Engineer: This site mixes greasy side chains with charged and polar ones, so a binder has to cover the first kind without leaving the second short of partners. The target is a DUF5405 domain-containing protein, and the binder is an antibody Fv.

Target sequence: MKIEIGNKYLLTADQFQYIVREKKLIKDGKNAGTETLALVGYYPKISQAIDALIHLDVRLADVQSLQAMAQHINRISLQCEKAFEDFAK

Starting design: VH: QVQLLESGAELARPGASVKLSCKASGYTHPFLSMQWVRQRPGQGLEWIGAISIRDGDTRYSQKFKGKATLTADTSSSTASMQLSSLASEDSAVYYCARSEGVPYYWGQGTSVTVSS VL: DIQMTQSPSSLSASLGGKVTITCKANQDINDELAWYQHKPGKGPRLLIYYTKYHQSGISSRFSGSGSGRDYSFSISNLEPEDAATYYCLQYYNFQSTFGGGTKLEIK

Modelled complex:
């Protein structure tokens, strides 16, 4: 299983768990310009994986008000819904 | 840091069985999966199957159903593969690998030689 | 089982050159494809997974692309240590299949 969530995240799995991964672009050093995957976490249930992804994305956005936080949560939630809609067809 | 400790080389007669083991050391998450692959002399890599260390659930290549039997011992983080009814074509190097959807860390291989 | 057709079976190339290897699946595998380097006496080494992402520490000289059934792997600026056999591995739906391999020689 490999599901793109926006341009920042991958949702993957093995036979027992969901694995949230964050796309990283290497900016410096001899491997600059490559993309890697940083592990976010392992989750037995899809709902836990999605919850963790939303919380991570909000923290990394470093929002400075409740209004900005709410807008960001809505944005990442819609990206998750689109990803599942695309996966289900 | 994860390391794989594989059992030693095996010499067997045709028709016998052997059991190979692969132990993961270091910290591992509770959903660790182990995969098994072989390479016959002068041939490419062949995927044999995979097993969950936690619950013993398995997947096999169609070719190796009935030839290979995968088991796991959760308490020791050890996966084992029994190869049955050995024939000369089963002479190969056998690899185990730790996987998280994809095998990403491999053992050095265990040689099995079947000779009359 | 999903079948993987890897091409070519062997290659010879010059230092500093570039090579491209392909794998074709007999069905869609949703980008669940990895590339390995294998040298005699050692276990396989993961280079690229999920089609295009580098394993940690893997040189930018290696790259992967593709989708659906058709996948490609390239090595640029060839170095002597790139002489090895290269394999694709599909791992769609918790079951895996290797391609037939590509033996790369550096002349």
């Amino acid at each position: 299983m490999k599901i793109e969530i926006g341009n920042k995240y991958l949702l993957t799995a093995d036979q027992f768990q969901y694995i949230v991964r964050e796309k990283k672009l290497i900016k410096d050093g001899k491997n600059a310009g490559t993309e890697t995957l940083a592990l976010v976490g392992y989750y037995p249930k899809i709902s836990q994986a999605i919850d963790a992804l939303i919380h991570l994305d909000v923290r990394l956005a470093d929002v400075q008000s409740l209004q900005a936080m709410a807008q960001h949560i809505n944005r990442i939630s819609l990206q998750c819904e689109k990803a599942f809609e695309d996966f289900a067809k | 840091q994860v390391q794989l400790l594989e059992s030693g080389a095996e010499l067997a007669r045709p028709g016998a069985s052997v059991k190979l083991s692969c132990k993961a050391s270091g910290y591992t998450h509770p959903f660790l999966s182990m995969q098994w692959v072989r390479q016959r002399p002068g041939q490419g890599l062949e995927w044999i199957g995979a097993i969950s260390i936690r619950d013993g659930d398995t997947r096999y290549s169609q070719k190796f159903k009935g030839k290979a039997t995968l088991t796991a011992d959760t308490s020791s983080s050890t996966a084992s593969m029994q190869l049955s009814s050995l024939a000369s074509e089963d002479s190969a190097v056998y690899y185990c690998a730790r996987s998280e959807g994809v095998p990403y860390y491999w053992g050095q291989g265990t040689s099995v030689t079947v000779s009359s | 089982d999903i079948q993987m057709t890897q091409s070519p079976s062997s290659l010879s190339a010059s230092l500093g050159g570039k090579v491209t290897i392909t794998c074709k699946a007999n069905q869609d595998i949703n980008d669940e494809l990895a590339w390995y380097q294998h040298k005699p006496g050692k276990g396989p080494r993961l280079l690229i997974y999920y089609t295009k992402y580098h394993q940690s520490g893997i040189s930018s000289r290696f790259s992967g692309s593709g989708s659906g059934r058709d996948y490609s792997f390239s090595i640029s600026n060839l170095e002597p240590e790139d002489a090895a056999t290269y394999y694709c591995l599909q791992y769609y739906n918790f079951q895996s299949t290797f391609g037939g391999g590509t033996k790369l020689e550096i002349k």

Analyst: Every structure and binding outcome here is computed, and none is measured. Numbering is sequential along each chain, with no antibody scheme. At the start, VH lies against target F16, Q17, Y42 and P44. VL reaches the target's M1 and K2, its D14 and Q15, and the strand from T34 to L37.

Engineer: With the starting design as the reference, what does S to K at position 52 of VH do?

Analyst: Predicted affinity decreases sharply, so the reference stays. VH S52 rests against target F16, but with lysine there the model cannot place the antibody reliably. That leaves no new contacts to explain why lysine fares badly in this particular sequence.

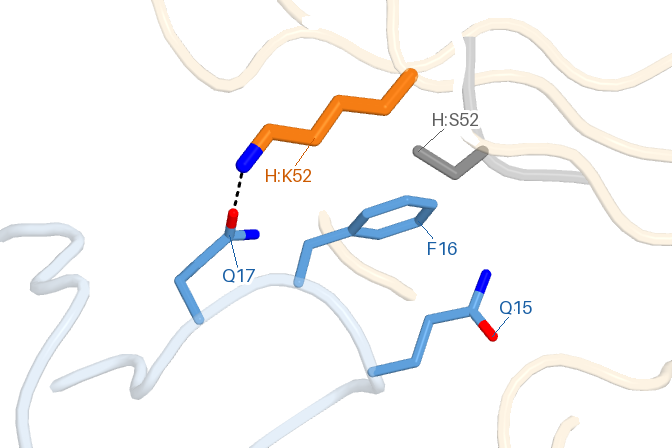
S to K at VH position 52, with the old side chain gray, the new one orange, and target Q15, F16 and Q17 blue. The close-ups each come from a single predicted structure, whose polar contacts are dashed; only those that persist from model to model count as bonds in the text.

Engineer: What about E to D at position 32 with Y to I at position 53, both in VL?

Analyst: This candidate is far less likely to bind, by the model, and is dropped. In the reference, VL E32 hydrogen bonds to the backbone of target M1, while VL Y53 spreads over target L10, K23, E35, T36 and L37. The candidate has no dependable pose. A shorter acid or a missing ring could be responsible, and the pair doesn't separate them.

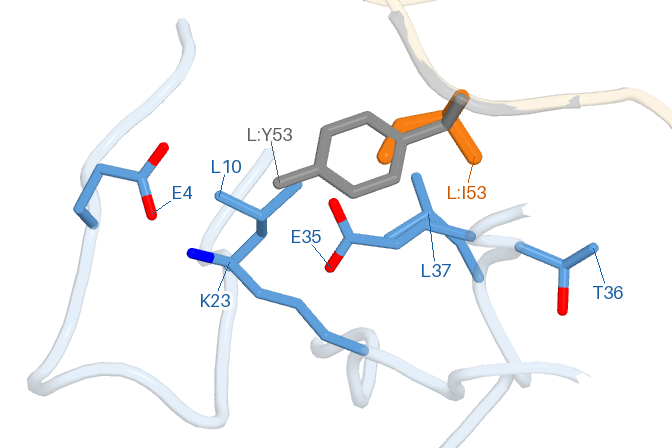
Y to I at VL position 53, laid onto the earlier design's pose, with target E4, L10, K23, E35, T36 and L37.

Engineer: And S to L at position 96 of VL?

Analyst: Predicted affinity increases, and this becomes the reference. VL S96 has no lasting contact with the target, and leucine only grazes target Q15. Elsewhere, though, VH Q35 gains a hydrogen bond to target Q15, and VH R59 settles against target F16. Leucine may therefore act indirectly, filling space in a way that positions those VH residues.

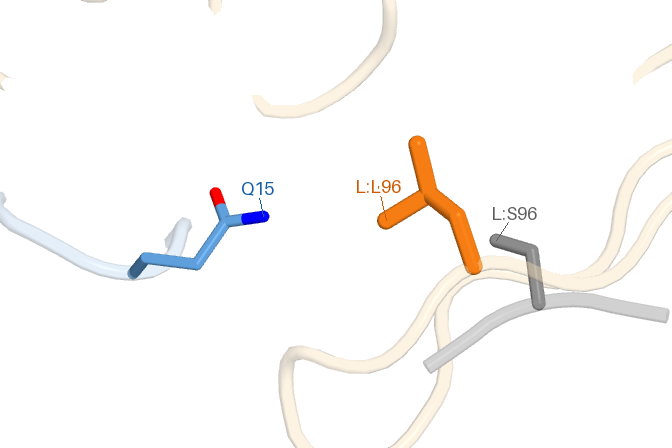
S to L at VL position 96, with target Q15.

Engineer: How does I to A at position 51 of VH fare?

Analyst: Predicted affinity is essentially unchanged, and the reference keeps isoleucine. Either residue only brushes target F16, which suggests the larger side chain adds little to the interface.

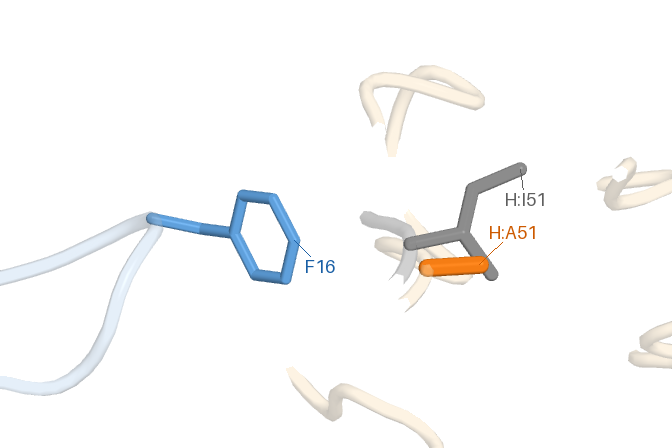
I to A at VH position 51, with target F16.

Engineer: Take S to V at position 33 of VH, with Y to F at position 91 of VL.

Analyst: The model makes this candidate more likely to bind, and both mutations enter the reference. VH S33 hydrogen bonds to target D14 and touches target F16. Valine gives up the bond but stays against the ring, plausibly as a better nonpolar partner. VL position 91 has no steady contact before or after, but an indirect effect is possible, so neither mutation gets the credit alone.

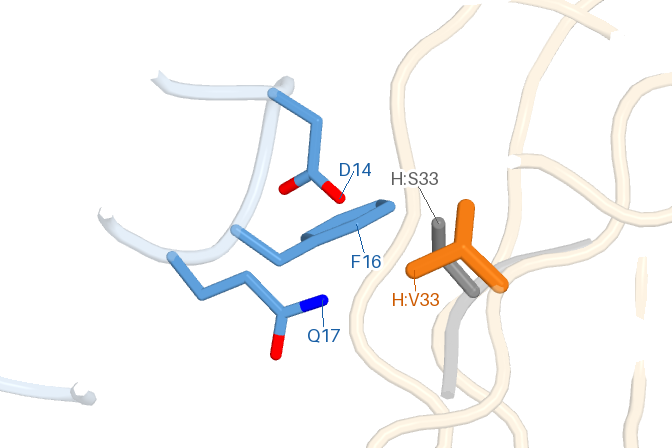
S to V at VH position 33, with target D14, F16 and Q17.

Engineer: On this reference, what comes of S to K at position 52 of VH?

Analyst: Predicted affinity increases, and the lysine is carried forward. It keeps serine's contact with target F16 and adds a hydrogen bond to target Q17. That suits a side chain with a long hydrocarbon stem and a polar tip. The same mutation fares very badly in the starting design, so its value depends on the background, perhaps because the intervening mutations change how VH sits around target F16.

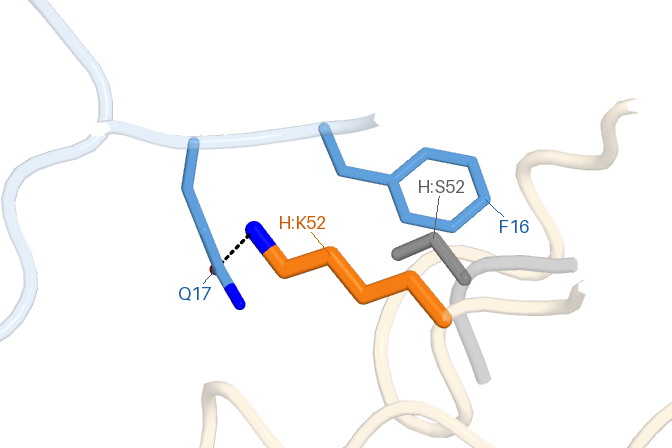
S to K at VH position 52, with target F16 and Q17.

Engineer: What about I to R at position 51 of VH, plus E to K at position 32 of VL?

Analyst: There is a large decrease in predicted affinity, and neither is kept. Locally little changes: VH R51 still skims target F16, and VL K32 keeps the backbone bond to target M1 while also touching target K2. VL Y49 and Y50 even gain contacts with target R21 and L10, respectively. But VH H29 leaves target Y42, and VH K52 and R59 lose their bonds to target Q17 and Q15. Added positive charge, some of it beside target K2, may shift the whole antibody, though either mutation could be the cause.

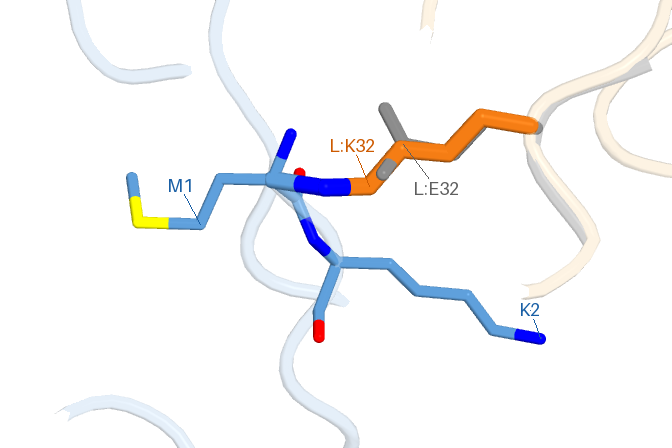
E to K at VL position 32, with target M1 and K2.

Engineer: And L to I at position 33 with N to D at position 93, both in VL?

Analyst: The candidate is about as likely to bind as the reference, by the model, so the reference stands. Neither position holds a steady contact with the target in either form, which fits the lack of effect.

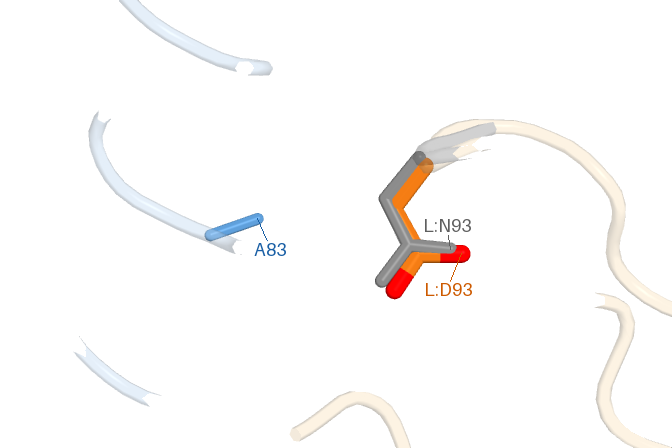
N to D at VL position 93, with the old binder laid onto the new pose and target A83 drawn.

Engineer: What does G to K at position 101 of VH do?

Analyst: It makes the antibody much less likely to bind, by the model, and glycine stays. VH G101 lightly touches target D14, I19 and R21, whereas the lysine version has no trustworthy pose. There may be too little room, the charge may clash with target R21, or the loop may need glycine's flexibility.

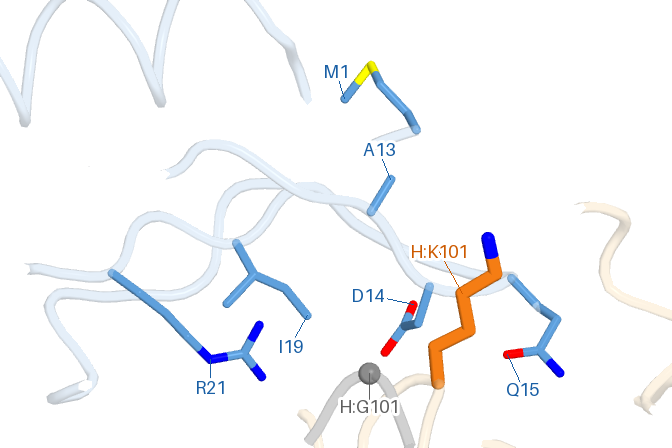
G to K at VH position 101, with target M1, A13, D14, Q15, I19 and R21.

Engineer: How about Y to F at position 53 of VL?

Analyst: Predicted affinity holds about level, and the reference keeps tyrosine. Phenylalanine covers the same target K23, E35, T36 and L37, and also reaches target L10. The ring appears to do the packing, with little help from the hydroxyl.

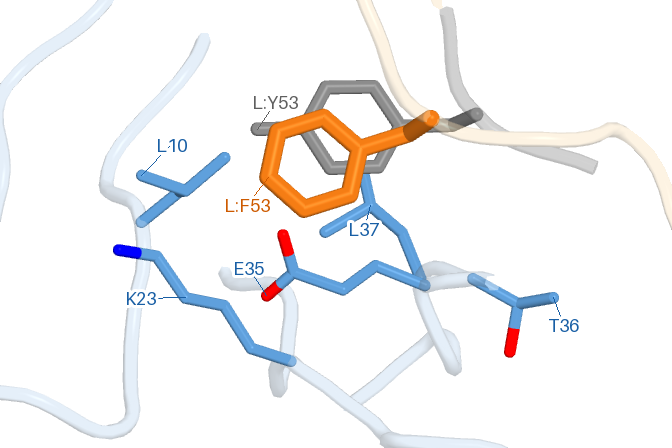
Y to F at VL position 53, with target L10, K23, E35, T36 and L37.

Engineer: What happens with V to S at position 33 of VH, which restores the starting residue?

Analyst: Predicted affinity decreases, so valine remains. Serine still touches target F16, and VH E100 gains contact with target Y42, but VH K52 loses its bond to target Q17. This single mutation shows that valine contributes in the present background, possibly by holding target F16 and its neighbour where the lysine can reach them.

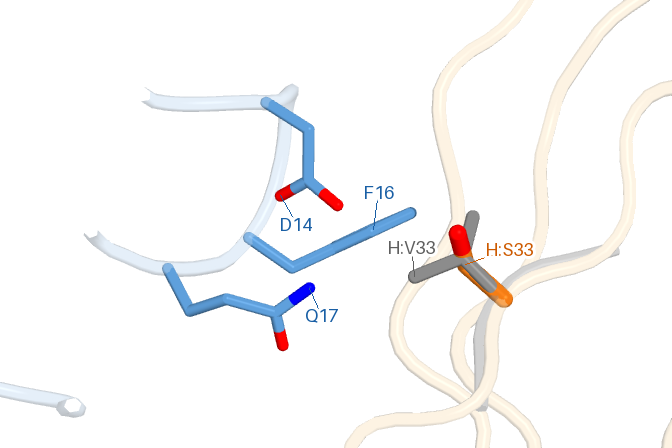
V to S at VH position 33, with target D14, F16 and Q17.

Engineer: Take F to E at position 31 of VH, with Y to F at position 49 of VL.

Analyst: By the model, this pair is less likely to bind, and it is set aside. VH E31 keeps phenylalanine's backbone hydrogen bond to target Q17 and its contacts with target Q17 and Y42, but loses target P44. VL position 49 lies against target L37 either way. Trading a ring for a charge beside proline is a plausible cost, though the two mutations aren't separated.

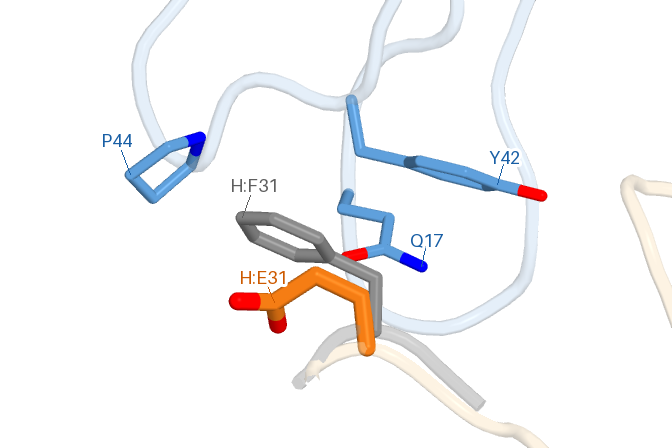
F to E at VH position 31, with target Q17, Y42 and P44.

Engineer: And K to I at position 52 of VH?

Analyst: Predicted affinity barely moves, and lysine stays in the reference. Isoleucine keeps the contact with target F16 without the bond to target Q17. That bond therefore seems dispensable, at least when a nonpolar side chain can make up for it against the ring.

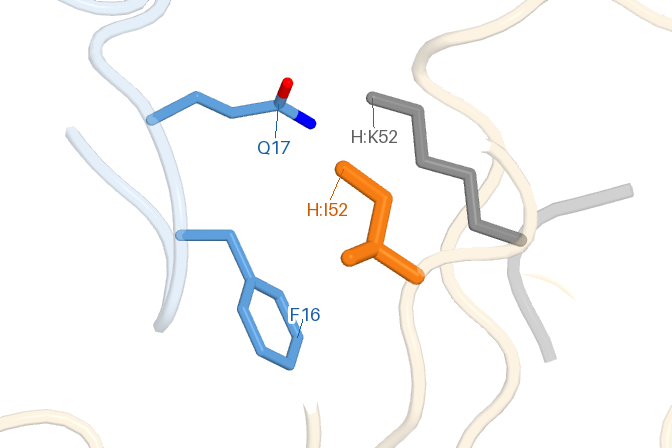
K to I at VH position 52, with target F16 and Q17.

Engineer: What about E to D at position 32 with Y to L at position 53, both in VL?

Analyst: Predicted affinity decreases steeply, and the reference is unchanged. The model finds no reliable pose, so the fate of VL E32's bond to target M1 and VL Y53's packing on target K23 and E35 to L37 can't be read. Leucine fares like isoleucine, but both candidates also carry VL D32, which leaves the cause open.

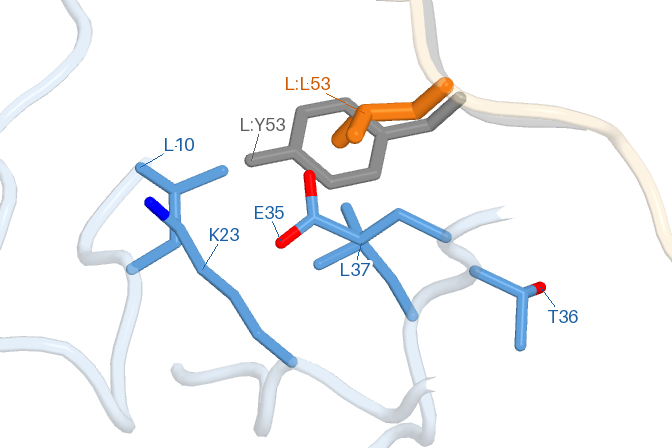
Y to L at VL position 53, with target L10, K23, E35, T36 and L37.

Engineer: How does A to S at position 50 of VH fare?

Analyst: It is far less likely to bind, by the model, so alanine is kept. Serine retains alanine's contact with target F16 and forms a hydrogen bond to target Q15, while VH Q35 loses its own bond to that residue. The hydroxyl may displace a better partner, although that exchange hardly explains so large a drop.

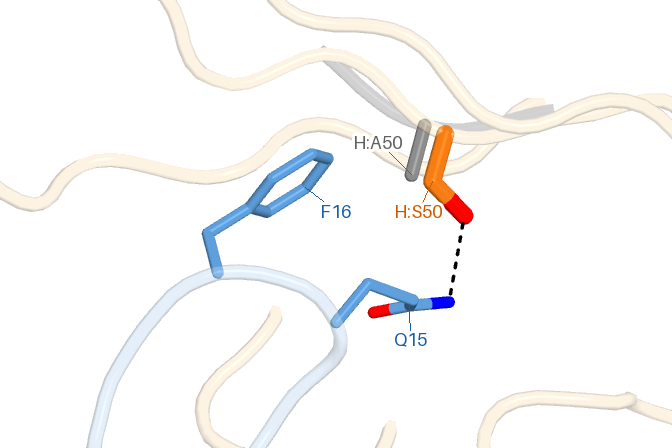
A to S at VH position 50, with target Q15 and F16.

Engineer: And A to Y at position 50 of VH?

Analyst: Predicted affinity decreases, and alanine again stays. Tyrosine lies on target Q15 instead of F16, and the surrounding contacts rearrange. VH F31 gains target F16 but loses target Y42 and its backbone bond to target Q17. VH V33 and K52 pick up target Q15, while VH Q35 loses its bond there. The bulky ring probably pushes this part of the target out of register.

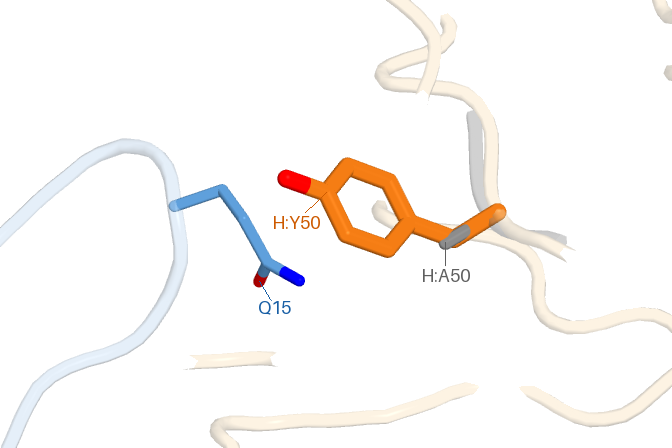
A to Y at VH position 50, with the old binder laid onto the new pose and target Q15 drawn.

Engineer: What comes of D to A at position 31 with E to D at position 32, both in VL?

Analyst: The candidate is less likely to bind, by the model, and isn't adopted. VL D31 forms a salt bridge with target K2, which alanine scarcely touches. VL D32 keeps glutamate's contacts with target M1, including the backbone bond. The lost salt bridge is the likelier cost, though it isn't isolated. Since a pose survives with VL D32 here, the missing ring at VL position 53 becomes the stronger suspect in the earlier pairs.

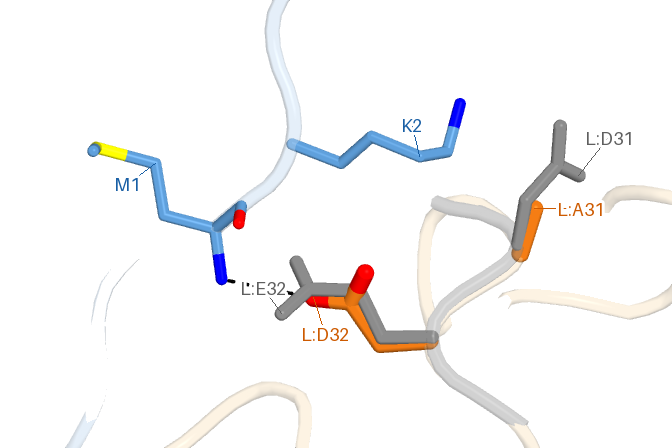
D to A at VL position 31 and E to D at VL position 32, with target M1 and K2.

Engineer: What does L to K at position 96 of VL do?

Analyst: Predicted affinity decreases greatly, and leucine stays. Lysine lacks even leucine's light touch on target Q15. VH Q35 and R59 lose their bonds to target Q15, and VH K52 loses its bond to target Q17. This supports the idea that a nonpolar residue here steadies the VH contacts.

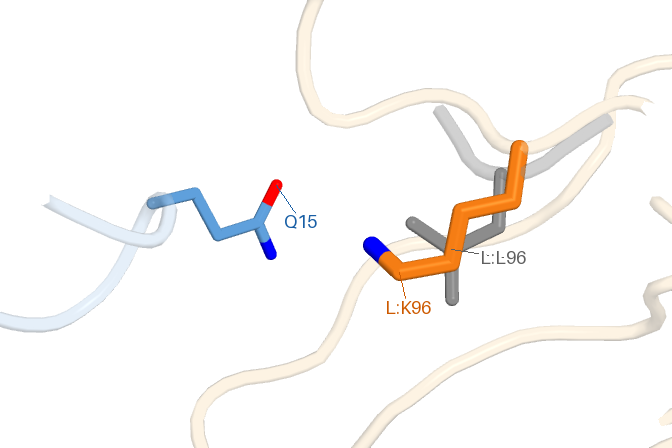
L to K at VL position 96, with target Q15.

Engineer: Which design is best overall?

Analyst: It is the reference carrying S to V at position 33 and S to K at position 52 of VH, with Y to F at position 91 and S to L at position 96 of VL. By the model, it is far more likely to bind than the starting design, and its interface is predicted with confidence.

Final design: VH: QVQLLESGAELARPGASVKLSCKASGYTHPFLVMQWVRQRPGQGLEWIGAIKIRDGDTRYSQKFKGKATLTADTSSSTASMQLSSLASEDSAVYYCARSEGVPYYWGQGTSVTVSS VL: DIQMTQSPSSLSASLGGKVTITCKANQDINDELAWYQHKPGKGPRLLIYYTKYHQSGISSRFSGSGSGRDYSFSISNLEPEDAATYYCLQFYNFQLTFGGGTKLEIK

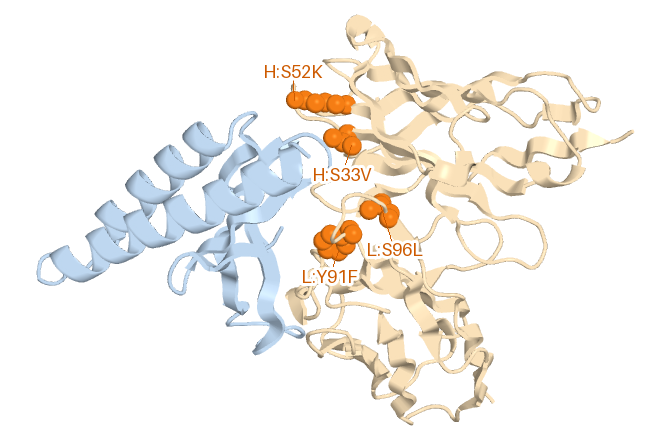
The whole final complex, with the target pale blue, the binder pale orange, and side chains that differ from the start as orange spheres.

Engineer: So what does this target want from a binder?

Analyst: The predictions favor a close fit around target Q15, F16 and Q17. That means valine at VH position 33, a small alanine at VH position 50, and lysine or isoleucine at VH position 52 once the other retained mutations are present. VH Q35 and R59 supply hydrogen bonds to target Q15, apparently supported by leucine at VL position 96.

Further out, they favor an aromatic ring at VL position 53 over target E35 to L37, an acid at VL position 31 facing target K2, and phenylalanine at VH position 31 against target Y42 and P44. Those preferences rest largely on paired mutations and are less certain.

They disfavor serine or tyrosine at VH position 50, lysine at VH position 101 or VL position 96, and positive charges placed together at VH position 51 and VL position 32. A new contact is a poor guide by itself, because predicted affinity can decrease while existing hydrogen bonds around target Q15 and Q17 come apart.